# Redesigning a nanobody against ribosomal protein L18e

Our target is the archaeal 50S ribosomal protein L18e.

Target sequence: MKEKKENKNSKSAFWERAFSLLQKPRRSKKGMNLSRLSSITKEGDTVLVTDKLLGSGKMTHKLTIACDRFSASASALLKKAGCKVQSIAQLRKENPKGTGVMLVK

Starting nanobody, numbered sequentially like the target: QVQLVESGGGLVQPGGSLRLSCAASGSDIIPGVMGWYRQAPGEQRESVASMNLQGLTSYADSVKGRFTISRDNAKNTVALQMNSLKPEDTAVYYCHARDFIYNRPVEYWGQGTQVTVSS

Predicted starting complex, target first:
Amino acid sequence: MKEKKENKNSKSAFWERAFSLLQKPRRSKKGMNLSRLSSITKEGDTVLVTDKLLGSGKMTHKLTIACDRFSASASALLKKAGCKVQSIAQLRKENPKGTGVMLVK
Amino acid sequence: QVQLVESGGGLVQPGGSLRLSCAASGSDIIPGVMGWYRQAPGEQRESVASMNLQGLTSYADSVKGRFTISRDNAKNTVALQMNSLKPEDTAVYYCHARDFIYNRPVEYWGQGTQVTVSS
Repeated sequence: MKEKKENKNSKSAFWERAFSLLQKPRRSKKGMNLSRLSSITKEGDTVLVTDKLLGSGKMTHKLTIACDRFSASASALLKKAGCKVQSIAQLRKENPKGTGVMLVK
Repeated sequence: QVQLVESGGGLVQPGGSLRLSCAASGSDIIPGVMGWYRQAPGEQRESVASMNLQGLTSYADSVKGRFTISRDNAKNTVALQMNSLKPEDTAVYYCHARDFIYNRPVEYWGQGTQVTVSS
């Protein structure tokens, strides 16, 4: 139940902001559609999405996407586009500083 | 501020191989995406291959199966192994890097290295 505090050497400004956005109430979050995600990204980007990914729109290029909430249709479309999808916890393990990650809200 | 330094270009016969290398230096920014673009005379610059920090790769259809991108994240280097080269691969090859500063995308380009495939 009690979470350990991160030690200062492993803490990053990226992850502090990401967790702040993740803790916001769900009623304040509108969902992220694939067309909007496509419009703000380019081939090969790594993105952390703090909202639910919705299956509306088109995903037009490959991304690495860290997100914990997907509609079933969004998951299928992302696989078809060749995207690498993973949990937010897994991205944090692989990239503890958040290097090269775009934070999408 | 960020400099991308390319090496490995040259002249090779059709069917031959070359290995391009690129190092990012003079930077405290670790590029999220590194890769290669190419431009032949009179053509638009096109993406050839890219690789991000999470290991996701992308290749142009024209080079799939012949080119292999690799990356050493500790050294901020990227390499392109080019096998079975064809005359249509002749171009200036540019190292490219893309990253984010406070969610703002930034892009960096090398000076280019000539690859010529000719009998």

Every structure and outcome here is a computed prediction, with no binding measurement behind it.

## Phenylalanine 100 to leucine

We begin in the binder's CDR3, where Phe100 rests against target Asp45, Gly100 and Met102. With leucine there, the modelled interaction gets weaker. Leucine reaches the target's Val101 but lets go of Asp45, perhaps because a flat ring covers this surface better than a branched chain.

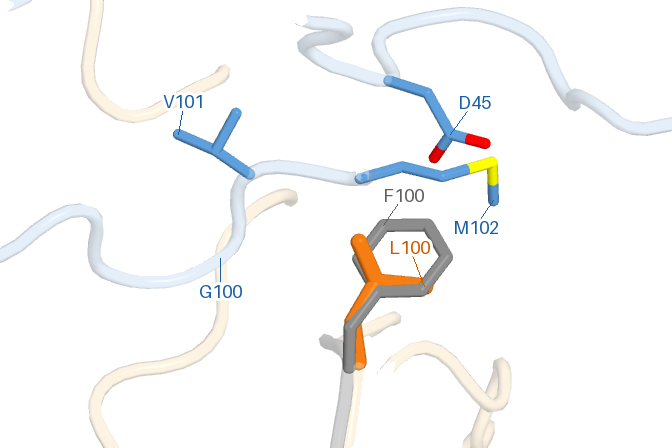
Phenylalanine 100 to leucine beside target Asp45, Gly100, Val101 and Met102, with the old side chain gray, the new one orange and target residues blue. Throughout, dashed lines are the polar contacts of just the one model drawn; only those that persist from model to model count as bonds in the text.

## Arginine 98 to lysine

Also in CDR3, binder Arg98 forms a salt bridge with target Asp45 and lies against Lys42, despite their like charges. Lysine makes the modelled interaction much weaker, and no reliable pose emerges. Positive charge alone seems insufficient; arginine's reach and broad hydrogen-bonding tip may matter.

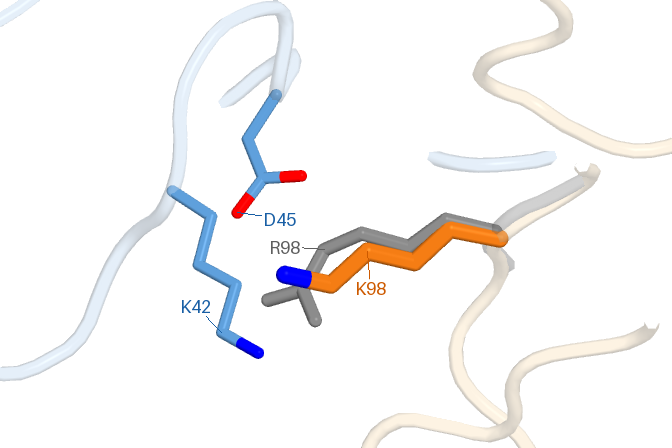
Arginine 98 to lysine, overlaid on the earlier pose near target Lys42 and Asp45.

## Asparagine 52 to isoleucine, leucine 53 to threonine, aspartate 99 to glutamate

In CDR2, Asn52 hydrogen-bonds to the target's Thr46, Thr64 and Gly44 backbone, while Leu53 leans on target Thr99. CDR3's Asp99 grazes target Gly100. The modelled interaction weakens sharply, leaving the pose uncertain. Isoleucine cannot make asparagine's side-chain hydrogen bonds, a plausible cause, though three substitutions arrive together.

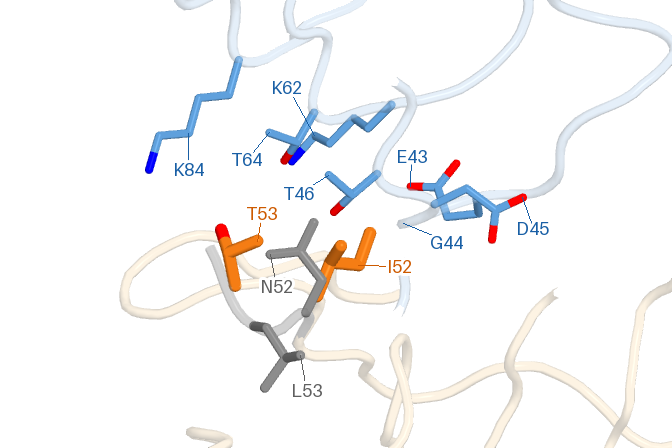
Asparagine 52 to isoleucine and leucine 53 to threonine, overlaid on the earlier pose near target Gly44, Thr46 and Thr64.

## Serine 58 to alanine, phenylalanine 100 to tryptophan

CDR2's Ser58 hydrogen-bonds to target Glu43, and Phe100 covers the patch around target Met102. This design gives a weaker modelled interaction. Alanine loses the hydrogen bond, and tryptophan trades target Gly100 for Val101. Binder Tyr102 reaches target Arg17, but binder Asn103 releases target Leu103 and binder Gln54 releases Leu91. The bigger ring may displace CDR3, although either substitution could be responsible.

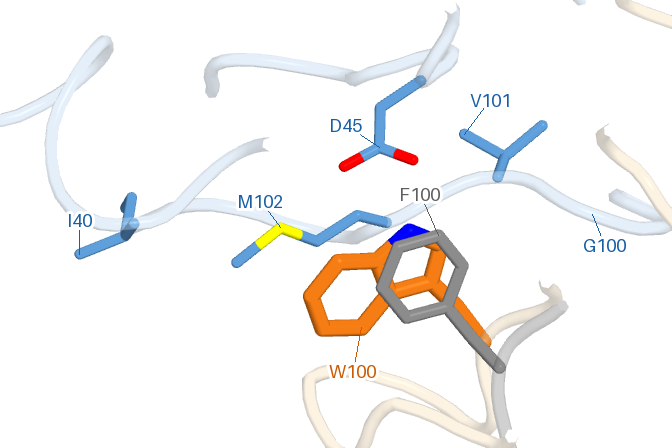
Phenylalanine 100 to tryptophan among target Asp45, Gly100, Val101 and Met102.

## Valine 33 to asparagine

Over in CDR1, Val33 sits against target Gly44. With asparagine, the modelled interaction gets stronger, and this becomes the best design so far. Asn33 keeps that contact, and binder Phe100 adds target Val101. A polar side chain may suit the loop's exposed backbone, but the contacts explain little.

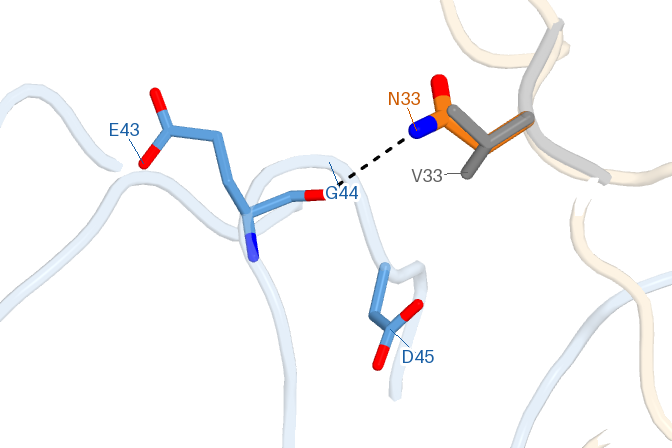
Valine 33 to asparagine beside target Glu43, Gly44 and Asp45.

## Phenylalanine 100 to arginine

Binder Phe100 now touches target Asp45, Gly100, Val101 and Met102. Arginine leaves the modelled interaction far weaker. It does form a salt bridge with Asp45, and binder Arg98 gains a hydrogen bond to the target's Glu43 backbone, but the Val101 contact goes. Apparently these polar gains cannot repay putting a flexible, charged chain on a partly hydrophobic patch.

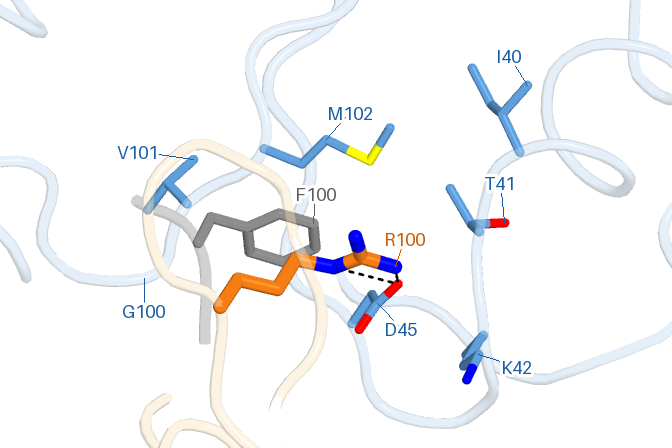
Phenylalanine 100 to arginine near target Asp45, Gly100, Val101 and Met102.

## Asparagine 52 to glutamate, glutamate 107 to serine

Binder Asn52 bonds to target Gly44, Thr46 and Thr64, and CDR3's Glu107 pairs with target Lys42. Here the modelled interaction becomes much weaker, with no dependable pose. Glutamate cannot donate hydrogen bonds as asparagine does, and serine cannot form a salt bridge; either could matter.

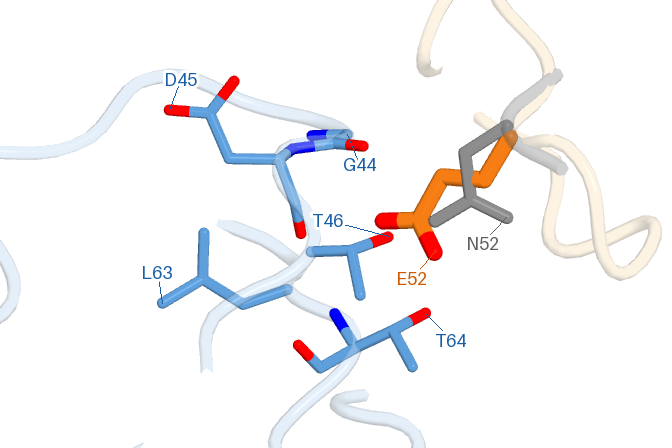
Asparagine 52 to glutamate, overlaid on the earlier pose near target Gly44, Thr46 and Thr64.

## Asparagine 33 to serine, leucine 56 to glycine

Binder Asn33 touches target Gly44, while CDR2's Leu56 lies across target Lys62 and Leu63. A large weakening of the modelled interaction follows, and the binder shifts. Ser33 holds no consistent contact, Gly56 only brushes target Thr64, and binder Phe100 loses Val101. Shrinking both side chains probably removes supporting surface.

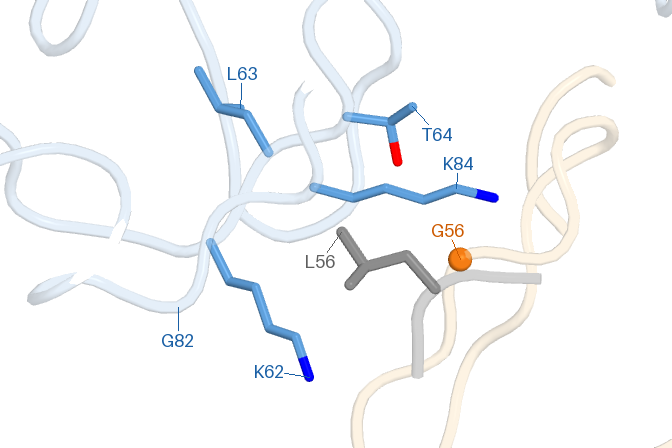
Leucine 56 to glycine near target Lys62, Leu63 and Thr64.

## Asparagine 52 to aspartate, arginine 98 to alanine, phenylalanine 100 to arginine

These binder residues supply the hydrogen bonds around target Thr46, the salt bridge to Asp45 and the packing on Met102. Replacing all three makes the modelled interaction far weaker and the pose unreliable. Arg100 was costly alone, and losing Asn52's amide and Arg98's charge may compound that.

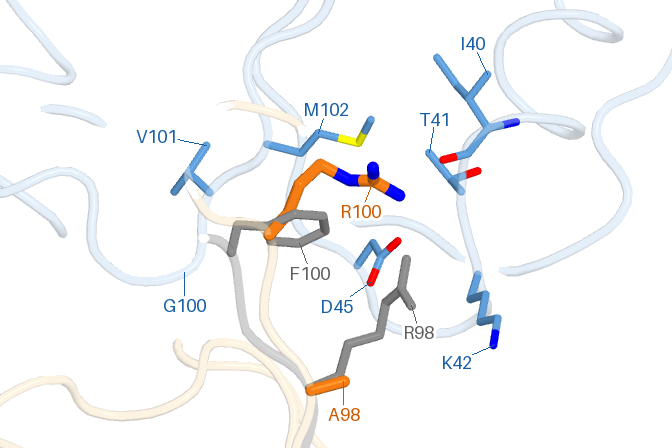
Phenylalanine 100 to arginine and arginine 98 to alanine, overlaid on the earlier pose near target Lys42, Asp45 and Met102.

## Phenylalanine 100 to histidine

We return to the binder's ring on target Asp45, Gly100, Val101 and Met102. With histidine, the modelled interaction weakens. His100 keeps Asp45 and Met102 and hydrogen-bonds to the Gly100 backbone, but loses Val101. Binder Tyr102 picks up target Phe14, Arg17 and Leu103 as binder Asn103 lets go of Leu103. The smaller, more polar ring may seat CDR3 less well.

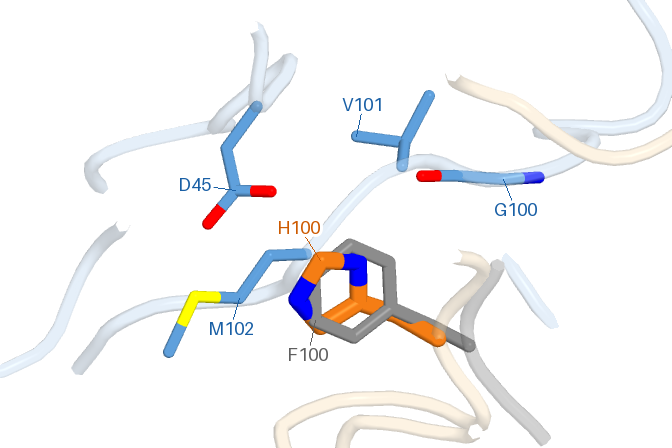
Phenylalanine 100 to histidine beside target Asp45, Gly100, Val101 and Met102.

## Glycine 32 to asparagine, phenylalanine 100 to histidine

CDR1's Gly32 only skims target Gly100, part of the patch under binder Phe100. The modelled interaction gets stronger, so both substitutions join the best design so far. Asn32 hydrogen-bonds to the target's Thr46 and Gly44 backbone, while His100 touches Asp45 and Met102. Since histidine alone was unfavorable, the gain points to Asn32, probably through its new bonds.

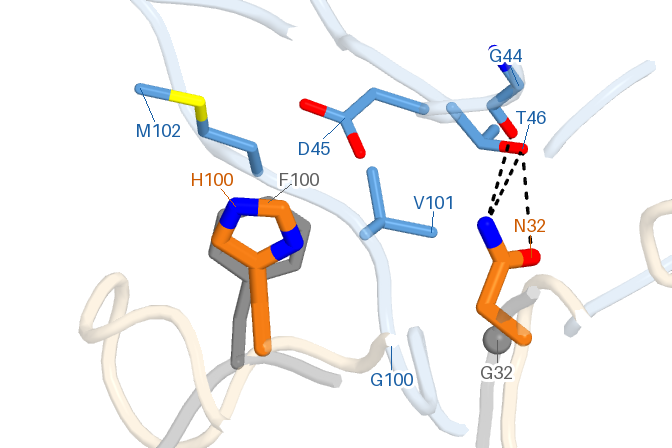
Glycine 32 to asparagine and phenylalanine 100 to histidine near target Gly44, Asp45, Thr46 and Met102.

## Serine 50 to asparagine, glutamine 54 to serine

In CDR2, Ser50 grazes target Glu43, and Gln54 rests on target Thr64 while its backbone bonds to Lys84. The result is a weaker modelled interaction. Asn50 only brushes Glu43 and Gly44; Ser54 keeps the backbone bond, adding a hydrogen bond to Thr64 and packing against Lys84. These contacts do not account for the decline.

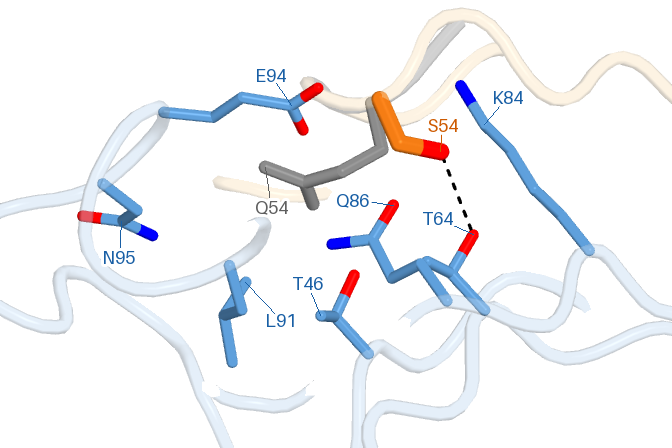
Glutamine 54 to serine near target Thr64 and Lys84.

## Arginine 98 to glutamine, aspartate 99 to asparagine

Binder Arg98 pairs with target Asp45, and its neighbor Asp99 hardly meets target Gly100. With two neutral amides, the modelled interaction gets much weaker and the pose is unresolved. The missing salt bridge is the likelier cause, though this design cannot separate the substitutions.

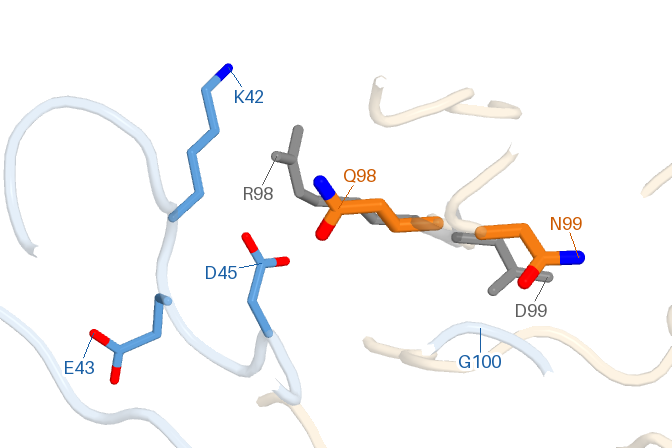
Arginine 98 to glutamine and aspartate 99 to asparagine, overlaid on the earlier pose near target Lys42, Asp45 and Gly100.

## Serine 58 to tryptophan, histidine 100 to tyrosine

Binder Ser58 bonds to target Glu43, and binder His100 touches Asp45 and Met102. The modelled interaction weakens greatly. Tyr100 gains a hydrogen bond to Asp45 and contact with target Gly100, but Trp58 merely leans on Glu43, and binder Glu107 loses its salt bridge to Lys42. The added bulk may disturb the fit around this loop.

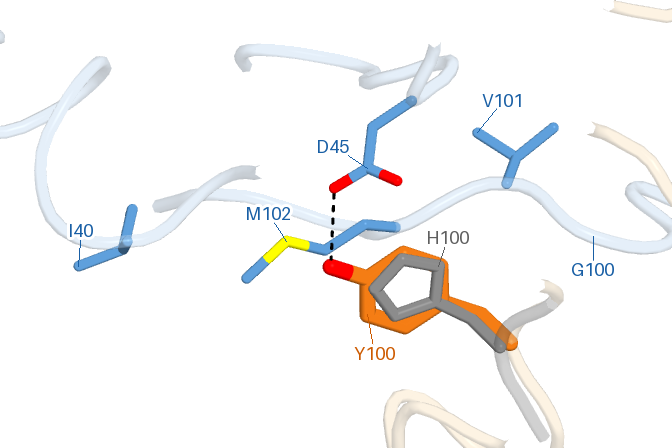
Histidine 100 to tyrosine near target Asp45, Gly100 and Met102.

## Serine 58 to histidine, arginine 98 to glutamine, asparagine 103 to leucine

Binder Ser58 and Arg98 hold target Glu43 and Asp45, and CDR3's Asn103 bonds to the backbone of target Leu103. The modelled interaction comes out far weaker, without a trustworthy pose. Losing Arg98 might suffice, and leucine's side chain cannot hydrogen-bond either.

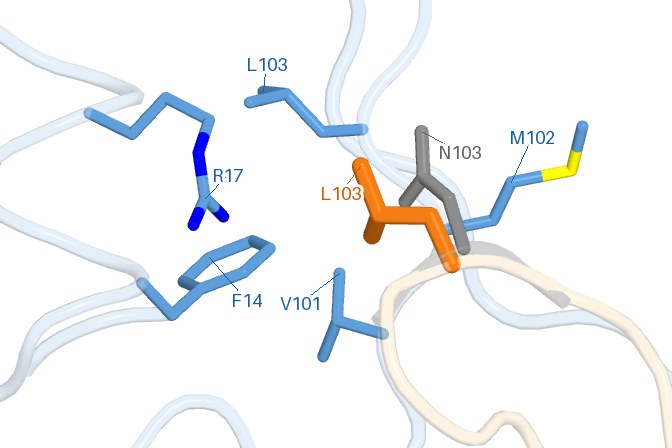
Asparagine 103 to leucine, overlaid on the earlier pose near target Met102 and Leu103.

## Serine 50 to leucine, serine 58 to aspartate, arginine 98 to tyrosine

Both binder serines sit by target Glu43, while Arg98 engages Lys42 and Asp45. We get a much weaker modelled interaction and no settled pose. Tyrosine removes the salt bridge, and Asp58 may repel Glu43, but their shares are unknown.

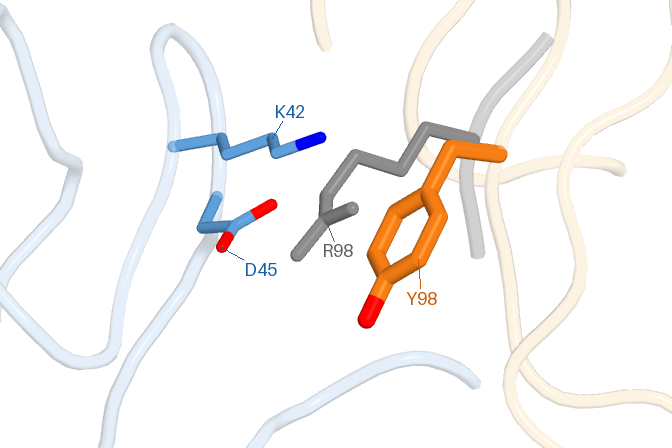
Arginine 98 to tyrosine, overlaid on the earlier pose near target Lys42 and Asp45.

## Asparagine 52 to methionine, threonine 57 to valine, aspartate 99 to phenylalanine

Binder Asn52 bonds to target Gly44, Thr46 and Thr64, CDR2's Thr57 bonds through its backbone to target Lys62, and Asp99 skims target Gly100. These hydrophobic replacements weaken the modelled interaction severely, and the pose is doubtful. Suspicion falls on losing Asn52's hydrogen bonds, although that substitution is not isolated.

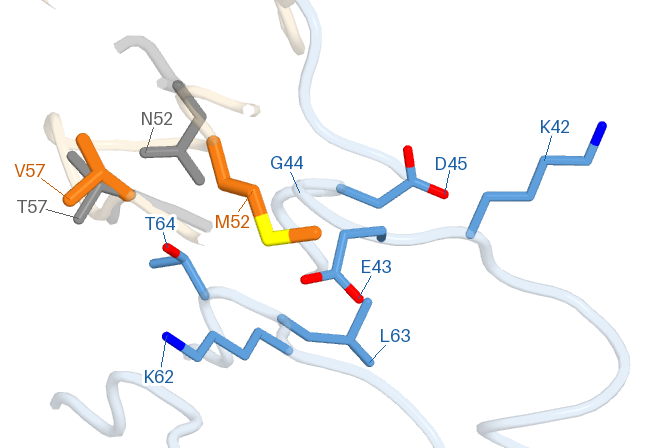
Asparagine 52 to methionine and threonine 57 to valine, overlaid on the earlier pose near target Gly44, Lys62 and Thr64.

## Glutamine 54 to serine, serine 58 to asparagine, aspartate 99 to threonine

Binder Gln54 meets target Thr64 and Lys84, Ser58 bonds to target Glu43, and Asp99 grazes target Gly100. The modelled interaction gets stronger, and we keep all three. Ser54 hydrogen-bonds to Thr64 and packs against Lys84, Asn58 touches Glu43 without a hydrogen bond, and binder Thr99 stays peripheral. Ser54 made the same contacts in a weaker design, so we cannot credit it alone.

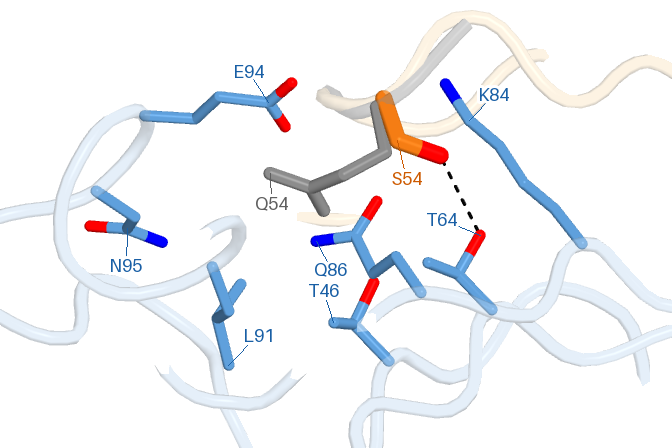
Glutamine 54 to serine beside target Thr64 and Lys84.

## What the predictions favor

That last design is the best overall, with a confidently predicted interface and a far stronger modelled interaction than the start. It carries Asn32, Asn33, Ser54, Asn58, Thr99 and His100.

Final sequence: QVQLVESGGGLVQPGGSLRLSCAASGSDIIPNNMGWYRQAPGEQRESVASMNLSGLTNYADSVKGRFTISRDNAKNTVALQMNSLKPEDTAVYYCHARTHIYNRPVEYWGQGTQVTVSS

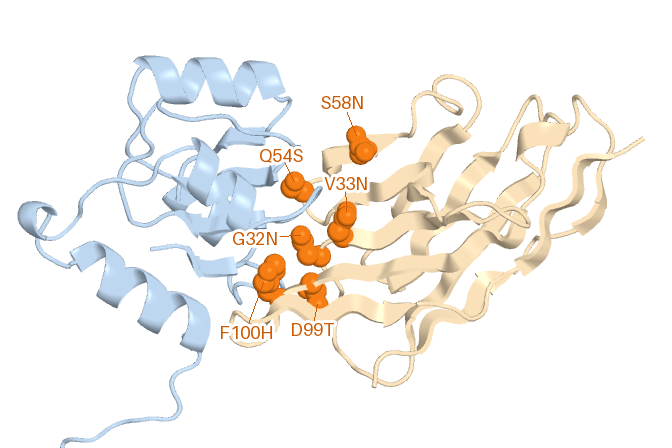
The final complex, target pale blue and binder pale orange, with changed side chains as orange spheres.

The predictions favor neutral hydrogen-bonding side chains around the target's Glu43 to Thr46 and Thr64. Binder asparagines 32 and 52 bond to the Gly44 backbone and reach Thr46 and Thr64 respectively, Asn33 now bonds to the Glu43 backbone, and Ser54 meets Thr64 and Lys84.

Charge is favored where it has a well-placed partner: binder Arg98 with target Asp45, and binder Glu107 with target Lys42. Packing comes from binder Leu56 on target Lys62 and Leu63, and from a modest ring at position 100 on target Met102. Binder Asn103 holds the backbone of target Leu103.

Above all, the predictions argue against replacing binder Arg98, even with lysine, or putting arginine at position 100. More tentatively, since these substitutions came with others, they discourage replacing Asn52, shrinking positions 33 and 56, or placing large rings at 58 and 100.